The target is bacterial integration host factor: MALPELSAEQRRQALAKAGEARRTRAEIKELLRTGSLTLGEVLERADGDEIVAGTKVAALLQSLPGLGKVKAKRTMEELGIAENRTIRGLGSNQRAQLLERFT

The starting antibody Fv, with each chain numbered sequentially: VH: QVQLVQSGAEVKKPGSSVKVSCKASGGTISSPFVHWVRQAPGQGLEYLGYILPLLDMTNYNEKFKGRVTITADKSTSTAYMELSSLRSEDTAVYYCARSAKRAPSGNFEYWGQGTMVTVSS VL: DVVMTQSPLSLPVTLGQPASISCRSSQSLEWSWFSNLLYWFQQRPGQSPRRLIYKVSNRASGVPDRFSGSGSGTDFTLKISRVEAEDVGVYYCMQHKGDPLTFGQGTKLEIK

Modelled complex:
């Protein structure tokens, strides 16, 4: 029994939604890199935005000015944050520690 | 509430360096970015860069690459901007500016009074 | 760098009349997700700059409602509905979508 195939319209809609998520996350990274947006502001907006909430914490930290991949990994290890953790998956203590460190 | 008080005017010779201070006083010490901007006499505003003191992170305008150094001392709530290899065209008023806590970066809510740096032979 | 171009550079205005200042960016300031990062500052004679408008149209605390900002993309406007003597000074737009952040060249408002 073959799995149901998506209609052409359903496929177009799924691609559009995926494109929106990629654009939004790319913009968040750019805003963080330039200092135009703070990490605290991103975490706050995640409470009302599923695309933001689904963004990887490692990606956000790597985007901060001067931090980079190595320092981001070290920070996450120090705070006990798993490598693939999304903003949605942060515990309240981990969120508070990130805010204290980066705002 | 928050006041930014800068160091006094300086007269410098070409080729030397200047270090301007910016101390936050009054009210709650707020986050995060300390920006530096200059204004040559009769001219507009020009951005130099920032420091994020809690992370000791800086970002400099590439036009000043190699000549500008921005630092901070969290214990005294003071930021510093050092400009080296001074030229006559560096004659300007130098401002520090900060945003309110949790405000978007680049908000420039508080400004220091300015520090006149004159570079003359 | 994103170039910010203001017009006019000199703006003589009769007291009580409206004033309008244009600011154009060399690149779009649009975000698909976030507000345009466009700001307006006022610098009165002999003073430090002060913030008037942030994120295109939001008045800063203590700024009279005769000041308003509008626009999007590459074209932005600061309007003063009725100019008062205290409004004399230089007005700057600023963007922070690009790195570095950049200012317009300024518009000097004078009472004629």
């Amino acid at each position: 029994m073959a799995l149901p195939e998506l209609s052409a319209e359903q496929r177009r809609q799924a691609l559009a939604k995926a494109g929106e998520a990629r654009r939004t996350r790319a913009e968040i990274k750019e805003l963080l890199r330039t200092g135009s947006l703070t990490l605290g502001e991103v975490l706050e907006r995640a409470d009302g935005d599923e695309i933001v909430a689904g963004t990887k914490v490692a990606a956000l930290l790597q985007s901060l000015p001067g931090l980079g991949k190595v320092k981001a990994k070290r920070t996450m290890e120090e705070l006990g944050i798993a490598e693939n953790r999304t903003i949605r998956g942060l515990g309240s203590n981990q969120r508070a520690q990130l805010l204290e460190r980066f705002t | 509430q928050v006041q930014l008080v800068q160091s006094g005017a300086e007269v410098k010779k070409p080729g030397s360096s200047v270090k301007v201070s910016c101390k936050a006083s009054g009210g709650t010490i707020s986050s995060p970015f300390v920006h530096w901007v200059r204004q040559a006499p009769g001219q507009g505003l020009e951005y130099l860069g920032y420091i994020l003191p809690l992370l000791d992170m800086t970002n400099y305008n590439e036009k000043f690459k190699g000549r500008v150094t921005i630092t901070a001392d969290k214990s005294t709530s003071t930021a510093y901007m050092e400009l080296s290899s001074l030229r006559s065209e560096d004659t300007a008023v130098y401002y520090c500016a900060r945003s309110a806590k949790r405000a978007p970066s680049g908000n420039f809510e508080y400004w220091g009074q300015g520090t006149m740096v004159t570079v003359s032979s | 760098d994103v170039v910010m171009t203001q017009s006019p550079l000199s703006l003589p205005v009769t007291l009580g009349q409206p004033a309008s200042i244009s600011c154009r960016s060399s690149q779009s300031l649009e975000w698909s997700w976030f507000s345009n990062l466009l700001y307006w500052f006022q610098q009165r004679p002999g003073q430090s700059p002060r913030r008037l408008i942030y994120k295109v149209s939001n008045r800063a605390s203590g700024v009279p409602d005769r000041f308003s900002g509008s626009g999007s993309g590459t074209d932005f406007t600061l309007k003063i509905s009725r100019v008062e003597a205290e409004d004399v000074g230089v007005y700057y737009c600023m963007q922070h979508k690009g790195d570095p952040l950049t200012f317009g060249q300024g518009t000097k408002l004078e009472i004629k």

Every structure and outcome here is a computed view of the interface, not a laboratory measurement.

Does mutating VL histidine 96 to proline leave binding intact? No, it is predicted to impair binding. His96, in CDR-L3, makes a backbone hydrogen bond with target Ser36, and the mutant cannot be placed reliably on the target. Proline removes the imidazole and constrains the backbone, and either change could matter.

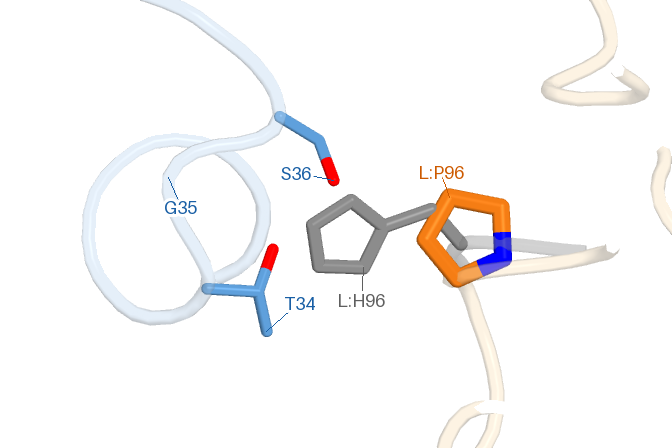
VL histidine 96 to proline near target Thr34, Gly35 and Ser36, with the old side chain gray, the new one orange and target residues blue. Here and below, any dashes link polar atoms that lie close in one sampled model; the text follows the consensus of the predictions, so the two can differ.

Does VL lysine 97 to arginine bring stronger binding than the parent sequence has? No, predicted binding weakens. Lys97 has no stable target contact, yet the arginine mutant's position becomes uncertain. The charge is conserved, and the contacts do not explain the loss.

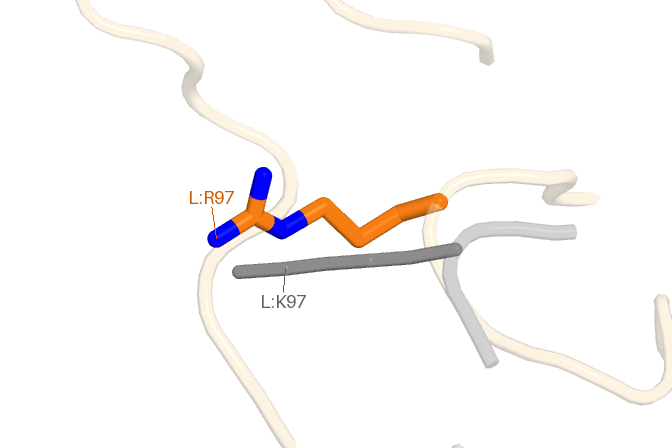
VL lysine 97 to arginine, with no target residue close enough to draw.

A quick question: does VH arginine 102 to glutamate make the antibody bind better? No, modelled binding stays about the same. Neither residue engages the target steadily from this CDR-H3 position, which may be why reversing the charge is tolerated.

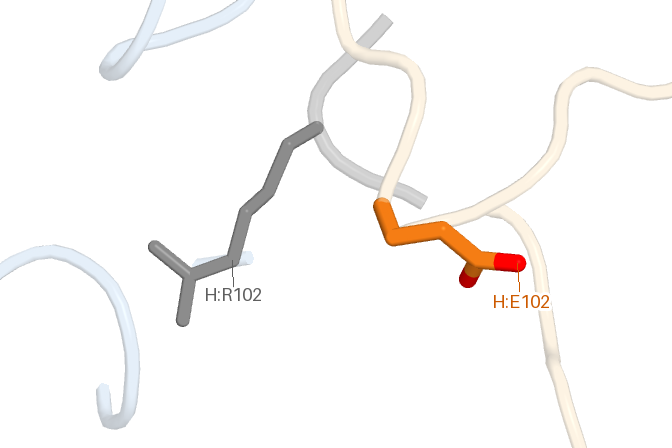
VH arginine 102 to glutamate, overlaid on the new pose with no target residue nearby.

Does binding survive VL histidine 96 to alanine unharmed? No, it is expected to suffer. Where histidine bonded with target Ser36, alanine gives no dependable complex. Alanine lacks proline's backbone constraint, so the histidine side chain itself seems to matter.

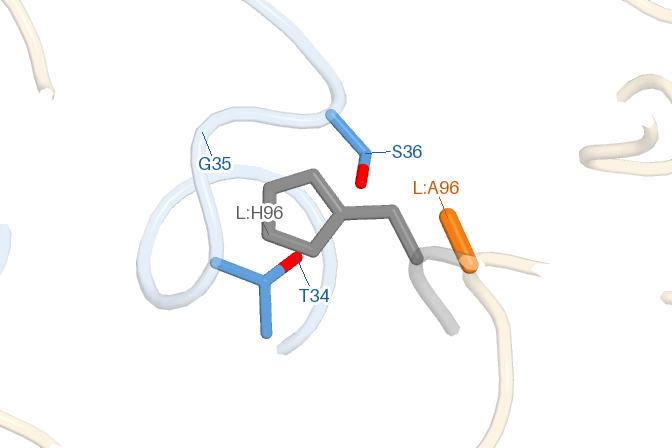
VL histidine 96 to alanine, beside target Thr34, Gly35 and Ser36.

Does VH serine 105 to histidine strengthen binding? No, predicted binding matches the parent sequence. Serine only grazes target Glu41, and histidine finds no lasting partner. Elsewhere, VL Lys55 gains a salt bridge to that glutamate, without evident benefit.

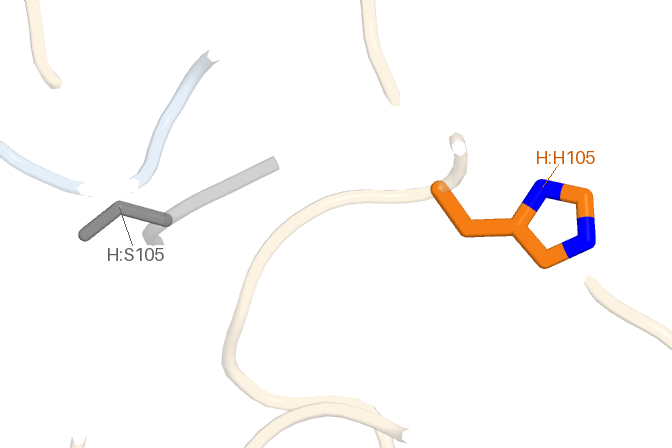
VH serine 105 to histidine, overlaid on the new pose with no target residue in range.

Does VL tryptophan 33 to glycine make a better binder? No, it is predicted to bind worse. This CDR-L1 tryptophan lies against target Thr24, Ile28, Leu31, Leu37, Arg45 and Val52, and hydrogen-bonds to Asp49. Glycine has nothing to fill that largely nonpolar patch, probably why no convincing complex emerges.

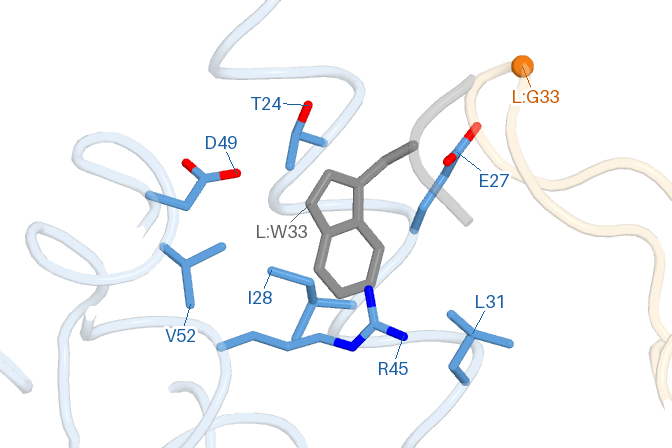
VL tryptophan 33 to glycine on the parent's pose, among target residues including Ile28, Asp49 and Val52.

Does VL serine 32 to isoleucine preserve binding? Yes, computed binding is essentially untouched. Isoleucine keeps the backbone hydrogen bond to target Glu27 but loses the hydroxyl's bond. That bond appears dispensable, though a new salt bridge from VH Arg102 to target Glu100 may compensate.

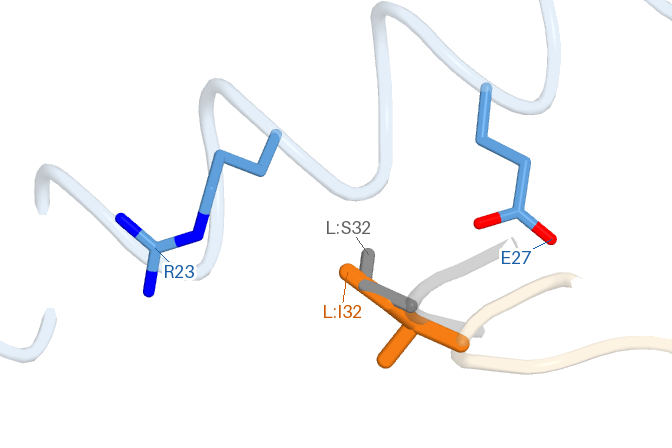
VL serine 32 to isoleucine, near target Arg23 and Glu27.

Does VL histidine 96 to asparagine give tighter binding than the parent sequence, still the starting design? No, predicted binding weakens sharply. Asparagine can form hydrogen bonds, but no trustworthy arrangement shows it replacing histidine at target Ser36. Polarity alone seems insufficient without the ring's shape.

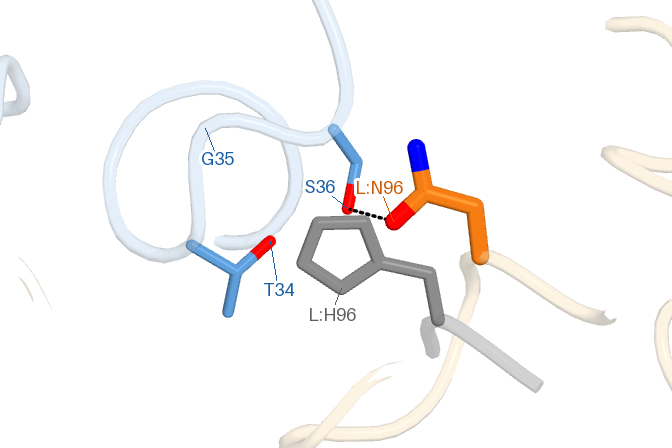
VL histidine 96 to asparagine, with target Thr34, Gly35 and Ser36.

Does VL aspartate 99 to glutamate help the antibody bind? Yes, predicted binding goes up. Aspartate just brushes target Arg33, whereas glutamate forms a salt bridge, plausibly because its extra methylene brings the charge within reach. CDR-H3 also gains contacts, including a hydrogen bond between the backbones of VH Ser105 and target Gly35. This mutant becomes the parent sequence.

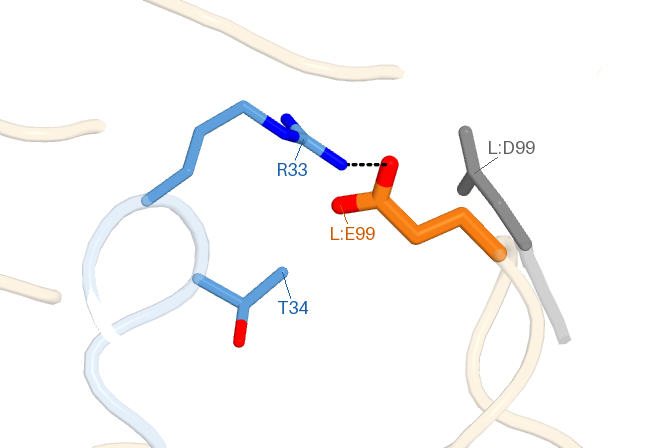
VL aspartate 99 to glutamate, overlaid on the new pose by target Arg33 and Thr34.

Is binding intact after VH serine 105 to methionine? No, modelled binding is impaired. Both residues rest against target Gly35 and make the same backbone bond, so the contacts leave this trial unexplained.

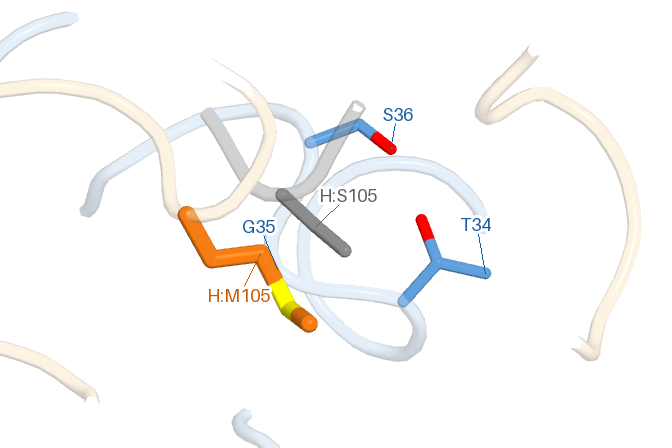
VH serine 105 to methionine, alongside target Thr34, Gly35 and Ser36.

Does VH methionine 57 to tyrosine bring stronger binding? Yes, far stronger binding is predicted. In the parent sequence, Met57 of CDR-H2 has no persistent contact. Tyrosine settles against target Pro65 and Gly66, while VH Leu54 gains contact with target Phe102. A flat aromatic ring probably suits a proline-glycine loop better than a flexible chain does. The mutation joins VL Glu99 in the parent sequence.

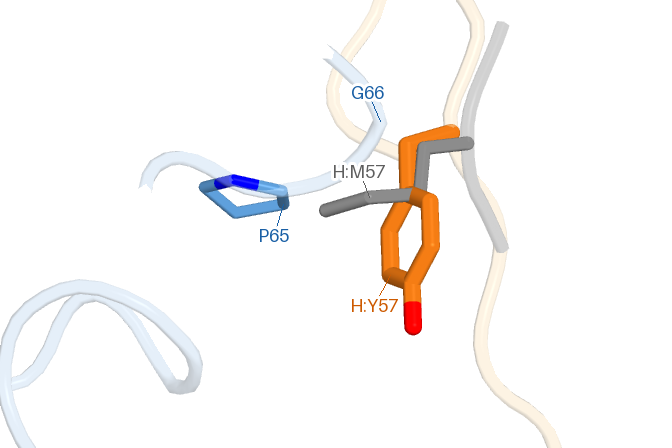
VH methionine 57 to tyrosine, overlaid on the new pose at target Pro65 and Gly66.

Does VH arginine 102 to glycine improve the hold on the target? No, expected binding stays about level. Arginine now leans on target Thr103, while glycine only skims it and Thr38. VH Lys101 picks up the Thr103 contact, perhaps covering the loss.

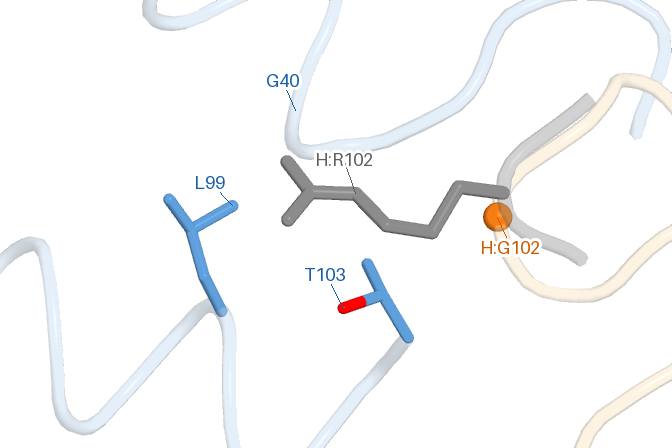
VH arginine 102 to glycine, near target Gly40, Leu99 and Thr103.

Does VH serine 105 to proline leave binding undisturbed? No, it severely impairs predicted binding. The backbone bond to target Gly35 disappears, the antibody shifts, and proline meets target Gly40, Glu41 and Glu44 instead. Proline has no amide hydrogen and restricts the loop's shape, either of which could break the original fit.

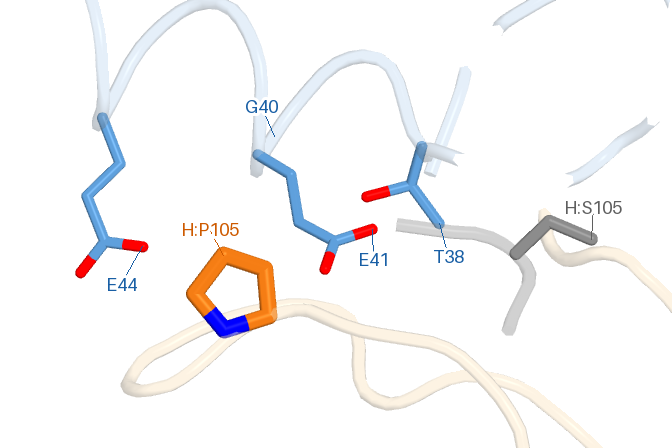
VH serine 105 to proline, overlaid on the new pose with target Thr38, Gly40, Glu41 and Glu44.

Does VL tryptophan 33 to aspartate yield stronger binding than the parent sequence has? No, computed binding is much weaker, and the complex is left uncertain. Aspartate cannot cover target Ile28 and Val52 as the indole does, and its charge would probably be unwelcome near target Glu27 and Asp49.

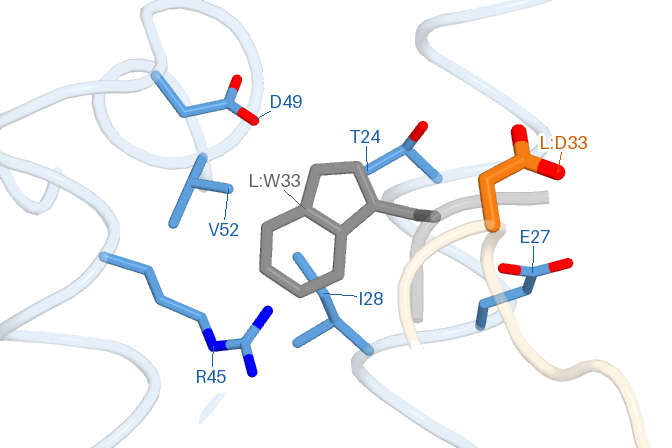
VL tryptophan 33 to aspartate on the parent's pose, among target residues including Glu27, Ile28 and Asp49.

And does VL tryptophan 33 to tyrosine make the antibody bind better? No, predicted binding is about the same. Tyrosine gives up target Ile28, Arg45, Asp49 and Val52, but keeps Thr24 and the backbone bond to Glu27. It also reaches target Glu20 and hydrogen-bonds to Arg23, suggesting that another aromatic can find compensating partners. Tryptophan stays in the parent sequence.

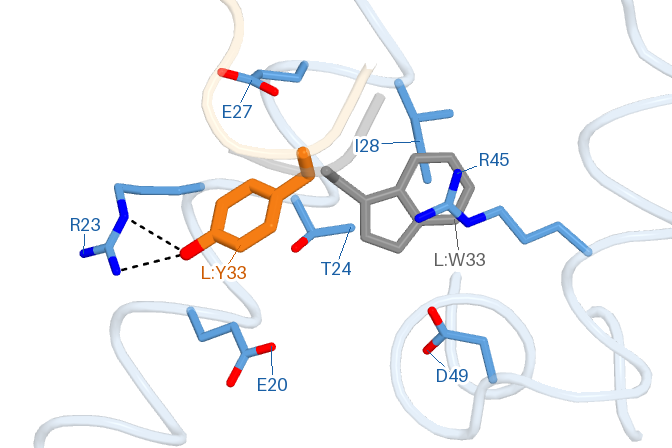
VL tryptophan 33 to tyrosine, with target residues including Glu20, Arg23, Thr24 and Glu27.

Does binding hold up with VH phenylalanine 33 to leucine? No, it is predicted to fall. This CDR-H1 ring sits against target Gly35 and Pro65, whereas leucine makes only glancing contact with Thr34 and Gly35. Being hydrophobic is apparently not enough without the ring's reach.

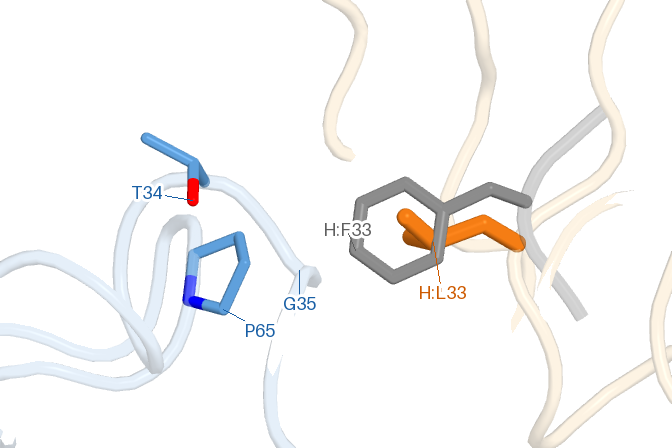
VH phenylalanine 33 to leucine, near target Thr34, Gly35 and Pro65.

Does VL tryptophan 31 to proline produce stronger binding? No, modelled binding weakens greatly. Tryptophan spans target Glu27, Glu30 and Leu31, while proline scarcely reaches Glu27. Nearby VL Trp33 also loses its hydrogen bonds to target Glu27 and Asp49, so the disturbance seems to spread along the loop.

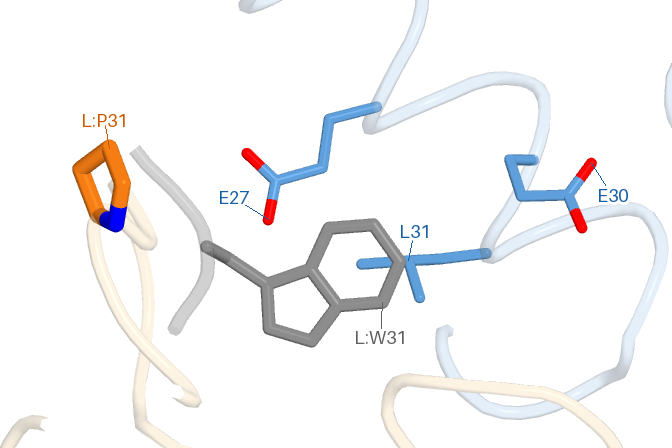
VL tryptophan 31 to proline, beside target Glu27, Glu30 and Leu31.

The best design of the series carries VL aspartate 99 to glutamate and VH methionine 57 to tyrosine, and is predicted to bind far better than the start: VH: QVQLVQSGAEVKKPGSSVKVSCKASGGTISSPFVHWVRQAPGQGLEYLGYILPLLDYTNYNEKFKGRVTITADKSTSTAYMELSSLRSEDTAVYYCARSAKRAPSGNFEYWGQGTMVTVSS VL: DVVMTQSPLSLPVTLGQPASISCRSSQSLEWSWFSNLLYWFQQRPGQSPRRLIYKVSNRASGVPDRFSGSGSGTDFTLKISRVEAEDVGVYYCMQHKGEPLTFGQGTKLEIK

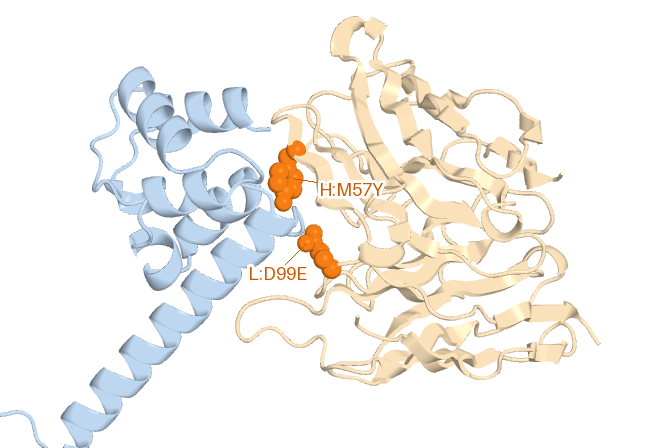
The final complex, with the target pale blue, the antibody pale orange and side chains that differ from the start as orange spheres.

So what does this target want from a binder? The predictions favor aromatic side chains on both its helices and its loops. Against the helices, they favor tryptophan at VL 31 and tryptophan or tyrosine at VL 33. Around target Pro65, they favor phenylalanine at VH 33 and tyrosine at VH 57. Along the target stretch from Arg33 to Ser36, they prefer a precise polar fit: glutamate at VL 99 for the salt bridge, histidine at VL 96 beside Ser36, and serine at VH 105 with its backbone bonded to Gly35.

VH 102 and VL 32 tolerate the mutations tried. The changes to avoid, as modelled, are proline at VL 31, VL 96 or VH 105, glycine or aspartate at VL 33, and methionine at VH 105. Even mild-looking swaps lower predicted binding, including alanine or asparagine at VL 96, arginine at VL 97 and leucine at VH 33.